# Editing an antibody Fv against KhpA

The target is the bacterial RNA-binding protein KhpA: MKDFVEYAVRALVDLPDEVSVEETVGEHEMAYRVKVHPTDLGKVIGRQGRTIQSLRGLLSGAAARQGKRGALELIEPPEGVPSGNGIAAS

The starting Fv, with heavy (HC) and light (LC) chains each numbered sequentially: VH: QVQLVQSGAEVKKPGSSVKVSCKASGYYFDYYGMSWVRQAPGQGLEWIGGISIIDDEPNYNAKFQGRVTITVDKSTTTAYMELSSLRSEDTAVYFCARPRQLDWFSPLEVWGQGTTVTVSS VL: DIQMTQSPSSLSASVGDRVTITCKASQSIGVNLAWYQQKPGKAPKFLIYAADRLASGVPDRFSGSGSGTDFTLTISSLQPEDFATYFCQQYNDDSLTFGQGTKLEIK

A model of the two together, with the target as the first chain:
């Protein structure tokens, strides 16, 4: 499923070489953390989250076939690194 | 520290408007939505509306459609809620609240401190 | 709009008690239900999502259950800091309706 997520996300973005996917498989959970270039964030999320929610739905279905819960998260930039949009600093 | 800090209390006359601000910090603003919820004195919670920050697209509770405007300023990571044609029943505490990542309007993970709006003549 | 009805409206309990609060939806909402805790003069605090998932930092004495129309919040051993008002909220559709609240008071 890591390769599927990576393939799908790379197809959605303008900077596919900036895409990475981290997979963590536990006894009860399959988790995917996705990184994209900040300028591609909107392309992956889609209007009102419709695109990323579809991907989450597919992952949940695939994980359920293995008796596990699916999880999907977008990796946020390290704190203090400019993203091109509002930066939360502490 | 993820924080939502709201503007101060407001006293308004009937028929006027109020604009409440919500300054976000400690996280990347574009990765989340923002919702507004109010609570009249001694009453429960009511969802007013929210906004998808990345596409700058609001969604309103039908009860408030036509009187509410939700906006964001990405450069200052601040959300705004403006309620017009105020009435006494609009007297409430107004909260901004951030959903979980990838859950655009609810459930509401992080809450601002609340802004008391009093509408009286 | 999907109506959310909580029961009871209020209850009194002692430290150490097991407490159960219910929430009923007017139509099926699947598991799209959250629970919040609110103390007087404070903002609500996120407790549970997807009916049975604990939010980060929430003690495991809190649990949620249910699907469809009938949902339950349980506190297995009540602590002094648990006296508050509890709200359910459905997020199955755009109305995003809250229950009317359940006030939990110290006996």
């Amino acid at each position: 499923m890591k390769d599927f997520v990576e393939y799908a996300v790379r197809a959605l973005v303008d900077l596919p070489d900036e895409v990475s996917v981290e997979e963590t498989v536990g006894e009860h959970e399959m988790a995917y953390r996705v990184k994209v270039h900040p300028t591609d964030l909107g392309k992956v999320i889609g209007r009102q989250g419709r695109t990323i929610q579809s991907l989450r739905g597919l992952l949940s279905g695939a994980a359920a076939r293995q008796g596990k819960r699916g999880a999907l998260e977008l990796i946020e930039p390290p704190e203090g690194v400019p993203s091109g949009n509002g930066i939360a600093a502490s | 520290q993820v924080q939502l800090v709201q503007s101060g209390a407001e006293v308004k006359k009937p028929g006027s408007s109020v604009k409440v601000s919500c300054k976000a910090s400690g996280y990347y603003f574009d990765y989340y939505g923002m919702s507004w919820v109010r609570q009249a004195p001694g009453q429960g919670l009511e969802w007013i509306g929210g906004i998808s920050i990345i596409d700058d697209e609001p969604n309103y509770n039908a009860k408030f459609q036509g009187r509410v405007t939700i906006t964001v300023d990405k450069s200052t990571t601040t959300a705004y809620m403006e309620l017009s044609s105020l009435r006494s029943e609009d007297t409430a505490v107004y909260f901004c609240a951030r959903p979980r990542q990838l859950d655009w309007f609810s459930p509401l993970e992080v809450w601002g401190q609340g802004t008391t709006v009093t509408v009286s003549s | 709009d999907i109506q959310m009805t909580q029961s009871p409206s209020s209850l009194s309990a002692s430290v150490g008690d097991r407490v159960t609060i219910t929430c009923k939806a007017s139509q099926s909402i699947g598991v799209n239900l959250a629970w919040y805790q609110q103390k007087p003069g404070k903002a609500p605090k996120f407790l549970i999502y997807a009916a049975d998932r604990l939010a980060s930092g929430v003690p495991d004495r809190f649990s949620g259950s249910g699907s469809g129309t009938d949902f339950t919040l349980t506190i297995s051993s009540l602590q002094p800091e648990d006296f508050a008002t509890y709200f359910c909220q459905q997020y199955n559709d755009d109305s995003l309706t809250f229950g009317q609240g359940t006030k939990l008071e110290i006996k």

Every structure and outcome here is a model's prediction, not an experimental measurement.

## Step 1: LC V31Y

LC V31, in CDR-L1, has no stable contact with the target. Does V31Y make the association less stable?

Prediction: No, it becomes more stable, and the edit enters the parent sequence. LC Y31 rests against target R69, probably because its ring reaches farther than valine. Elsewhere, HC P58, Q101 and D103 gain contacts, while HC Y28 loses target P77 and P78.

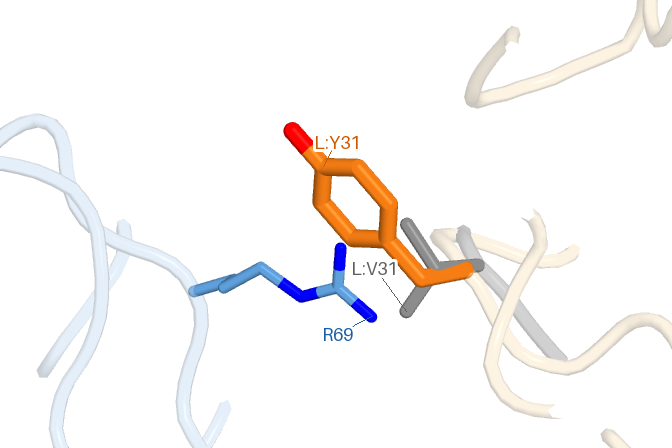
LC V31Y beside target R69, with the old binder overlaid on the new pose (old side chain gray, new orange, target blue). Dashes in these pictures mark polar contacts in a single prediction; the text follows the consensus of the predictions, so the two can differ.

## Step 2: HC S52L

HC S52, in CDR-H2, makes no lasting target contact. What is S52L likely to do to binding?

Prediction: Likely enhance it, so the edit is kept. Leucine grazes target I45, and a nonpolar side chain may suit that helical residue better than serine. HC E57's packing against target R47 and HC P58's hydrogen bond to target Q48 are lost.

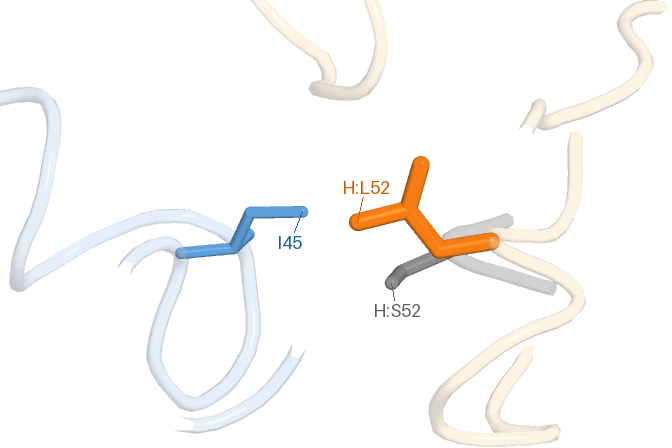
HC S52L beside target I45.

## Step 3: HC F29I

HC F29, in CDR-H1, does not steadily engage the target. How should F29I bind relative to the parent sequence?

Prediction: Likely comparably, so phenylalanine stays. Isoleucine finds no partner either, which may explain the indifference.

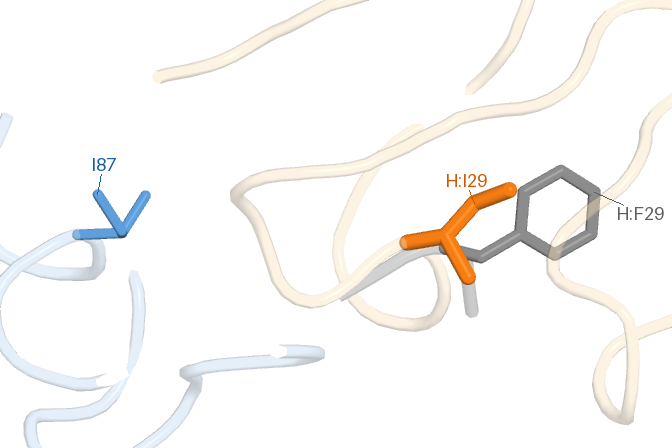
HC F29I with target I87.

## Step 4: LC N92S

LC N92, in CDR-L3, hydrogen-bonds through its backbone to target Q53. How would you describe the impact of N92S on binding?

Prediction: Negligible, most likely, and the edit is dropped. Serine keeps the bond, presumably because it needs no particular side chain.

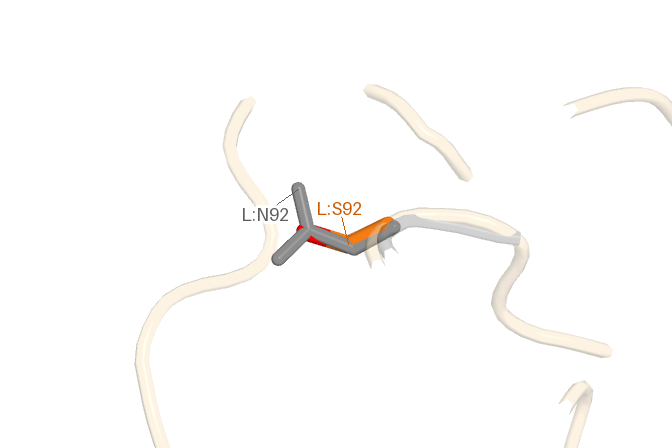
LC N92S, with no target residue near enough to show.

## Step 5: HC D55S / LC D93S

HC D55, in CDR-H2, brushes target loop residues G46, R47 and Q48. LC D93, in CDR-L3, has no regular partner. Does changing both to serine destabilize the association?

Prediction: No, it becomes more stable, and both edits carry forward. Neither serine holds a target contact, so contacts do not explain the gain. Shedding negative charges that form no salt bridge may help, but neither edit can be credited alone.

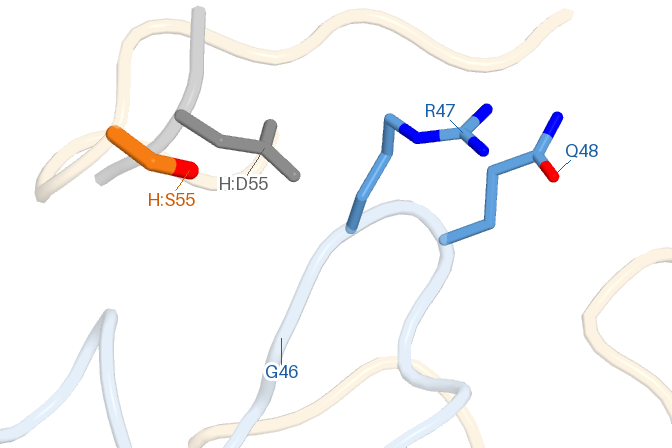
HC D55S with target G46, R47 and Q48.

## Step 6: HC D30V

HC D30, in CDR-H1, lightly touches target S83, N85 and G86. What is D30V likely to do to binding?

Prediction: Likely nothing, and the parent sequence stands. Valine only skims target G86, apparently trading one marginal contact for another.

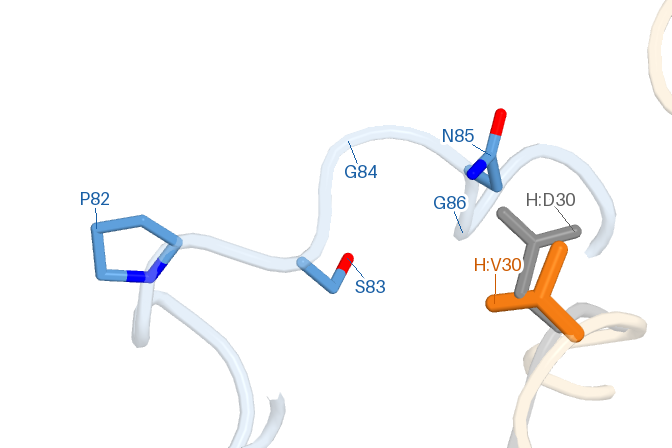
HC D30V with target residues P82 through G86.

## Step 7: LC Y31N

LC Y31 lies against target R69. What is the expected outcome of Y31N relative to the parent sequence?

Prediction: Binding is likely impaired, so tyrosine stays. Asparagine still packs against target R69, suggesting that contact alone is insufficient. A broad aromatic face probably suits arginine's flat, charged group better than a small amide does.

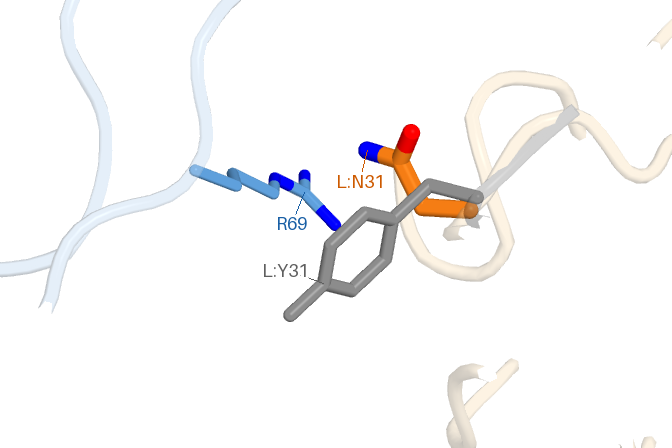
LC Y31N beside target R69.

## Step 8: HC Y28T/D30V/G33V

In CDR-H1, HC Y28 packs against target E76 and I87, HC D30 grazes target S83, N85 and G86, and HC G33 has no steady partner. How would you describe the impact of Y28T/D30V/G33V on binding?

Prediction: Positive, most likely, and all three join the parent sequence. HC T28 hydrogen-bonds to target E76, HC V30 packs against target I87, and HC V33 makes no lasting contact. HC L52 also settles onto target I45, and HC Q101 bonds to target R56.

The loop may benefit from pairing a hydroxyl with the acid and a nonpolar group with the isoleucine. Since D30V alone changes little, the gain seems to need at least one of the other edits.

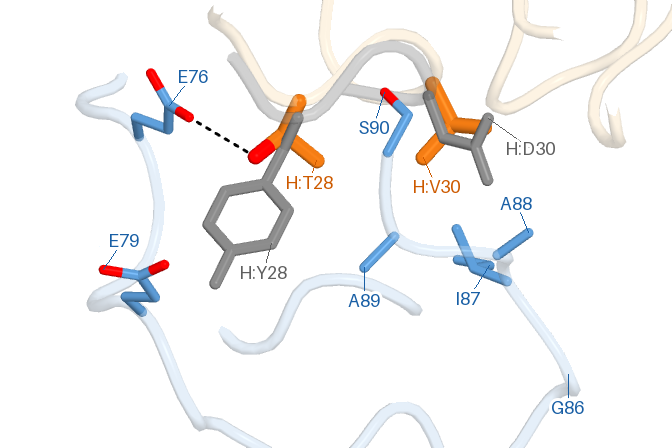
HC Y28T and D30V with target E76, E79 and G86 through S90.

## Step 9: HC I54L/P58T

In CDR-H2, HC I54 just reaches target P38, L41 and G42, while HC P58 has no stable contact. Does I54L/P58T make the association less stable?

Prediction: Yes, it becomes less stable, and both edits are dropped. HC L54 packs against target L41, and HC Q101 and L102 gain contacts. However, HC F105 loses target I52, and HC R100 nears the like-charged target R33. Those changes, or losing proline's rigidity, may outweigh the gains.

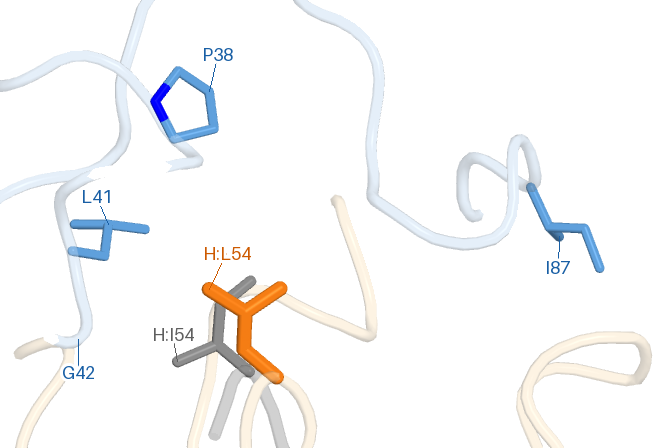
HC I54L with target P38, L41, G42 and I87.

## Step 10: HC L102P

HC L102, in CDR-H3, sits against target L41 and L74. What is L102P likely to do to binding?

Prediction: Likely nothing, so leucine stays. Proline covers the same nonpolar pair, which may be all this position requires. The pose shifts: HC Y31 leaves target P38 and hydrogen-bonds to the backbone of target I75 and E76, while HC Q101 meets target E73.

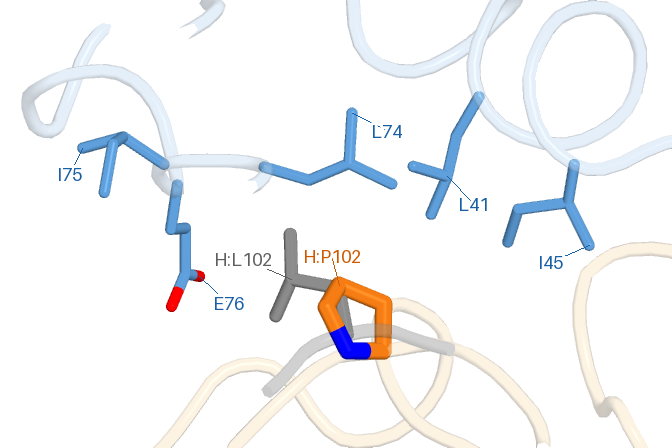
HC L102P with target L41, I45, L74, I75 and E76.

## Step 11: HC T28Q/E57S/Q101T

HC T28 hydrogen-bonds to target E76, and HC Q101, in CDR-H3, to target R56. HC E57, in CDR-H2, lies against target R47 and bonds to the backbone of target Q48. How should T28Q/E57S/Q101T compare with the parent sequence?

Prediction: Binding is likely impaired, and none is kept. HC Q28 retains its bond and adds contacts with target E76, P77 and E79. But HC S57 loses both partners, and HC T101 trades the hydrogen bond for packing against target E73. The shorter side chains plausibly cost more than glutamine adds, though the effects cannot be separated.

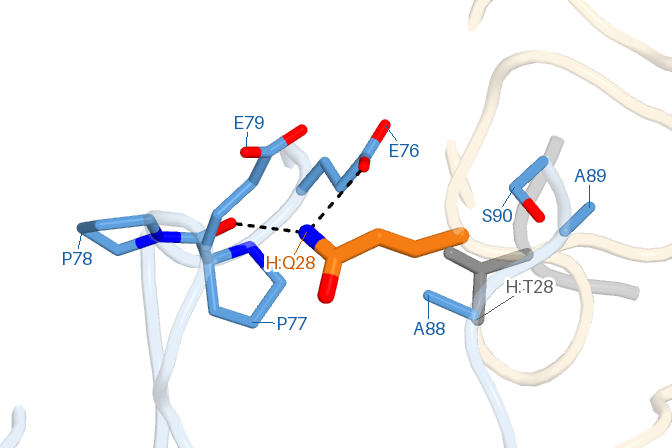
HC T28Q with target E76 through E79 and A88 through S90.

## Step 12: HC F29Y/D103E / LC D52W

HC F29 has no regular target partner. HC D103, in CDR-H3, packs against target I45 and I52 and forms a salt bridge with target R56. LC D52, in CDR-L2, forms one with target R69. How would you describe the combined impact of F29Y, D103E and D52W on binding?

Prediction: Strongly negative, most likely, so the parent sequence stands. HC Y29 gains target G86, I87 and A88. HC E103 keeps its bridge but loses target I52, as does HC F105. LC W52 packs against target E29 and R69 without a salt bridge. Losing that charge pair and the packing around target I52 may explain the drop, but no single edit can be blamed.

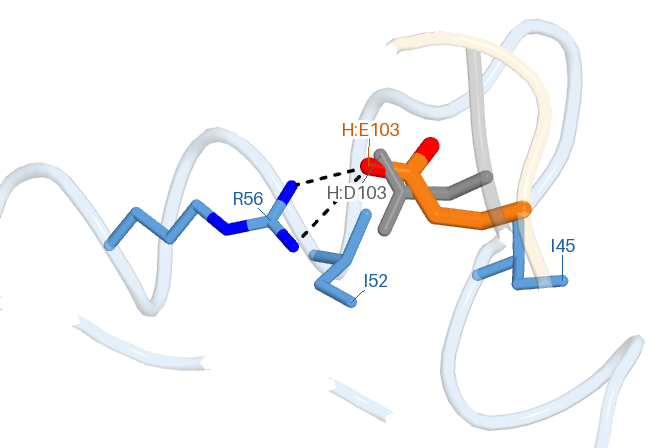
HC D103E with target I45, I52 and R56.

## Step 13: LC R53K

LC R53, in CDR-L2, forms a salt bridge with target E29 and lies near the like-charged target R69. Does R53K make the association less stable?

Prediction: No, stability is about the same, and arginine stays. Lysine reproduces both the attraction and the repulsion, suggesting that either positive side chain serves.

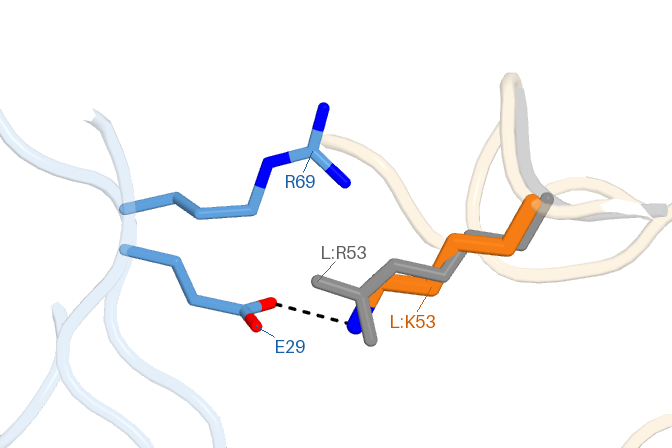
LC R53K with target E29 and R69.

## Step 14: LC A50S/D94S

LC A50, in CDR-L2, bonds through its backbone to target R69, and LC D94, in CDR-L3, brushes target Q48. What is A50S/D94S likely to do to binding?

Prediction: Likely nothing, and neither edit is kept. Both contacts persist, and LC S50 adds a side-chain hydrogen bond to target R69. That bond may only repay the cost of displacing water.

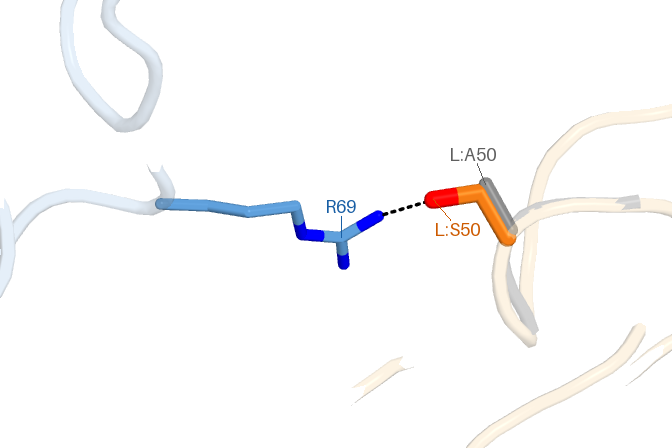
LC A50S beside target R69.

## Step 15: HC V30Y

HC V30 rests on target I87. What is the expected outcome of V30Y relative to the parent sequence?

Prediction: Binding is likely comparable, so valine stays. Tyrosine gives up target I87 and only grazes target S83, suggesting that this position's packing contributes little.

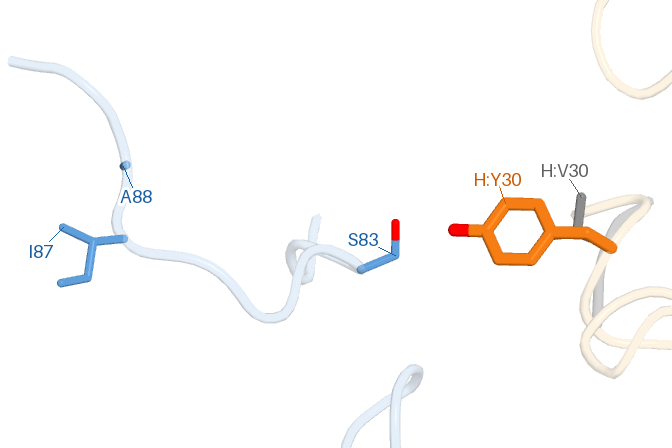
HC V30Y with target S83, I87 and A88.

## Which design ranks highest?

The best design carries HC Y28T/D30V/G33V/S52L/D55S and LC V31Y/D93S. It is predicted to bind far better than the start, with a confidently modelled interface.

Its sequence: VH: QVQLVQSGAEVKKPGSSVKVSCKASGYTFVYYVMSWVRQAPGQGLEWIGGILIISDEPNYNAKFQGRVTITVDKSTTTAYMELSSLRSEDTAVYFCARPRQLDWFSPLEVWGQGTTVTVSS VL: DIQMTQSPSSLSASVGDRVTITCKASQSIGYNLAWYQQKPGKAPKFLIYAADRLASGVPDRFSGSGSGTDFTLTISSLQPEDFATYFCQQYNSDSLTFGQGTKLEIK

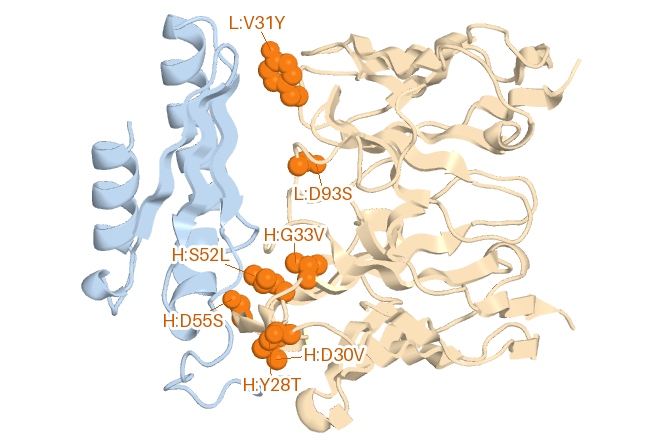
The final complex, with the target pale blue, the binder pale orange and side chains that differ from the start as orange spheres.

## What does KhpA want from a binder?

The predictions favor nonpolar cover for the target's helices and strand. HC L52 meets target I45, HC D103 and F105 meet target I52, and leucine or proline at HC 102 covers target L41 and L74. HC Y31 and W104 add aromatic packing, though neither is varied here.

They also favor matched partners for charged residues. Target R69 takes an aromatic ring at LC 31 and probably an acid at LC 52, while target E29 accepts arginine or lysine at LC 53. Target R56 pairs with HC Q101 and D103, target E76 with the hydroxyls of HC T28 and Y32, and the target's R47–Q48 loop with HC E57. Serines at HC 55 and LC 93, taken together, are preferred to unpaired aspartates.

The predictions argue against valine or asparagine at LC 31, and against combinations that give up these polar pairings or loosen packing on target I52, even when they add contacts elsewhere.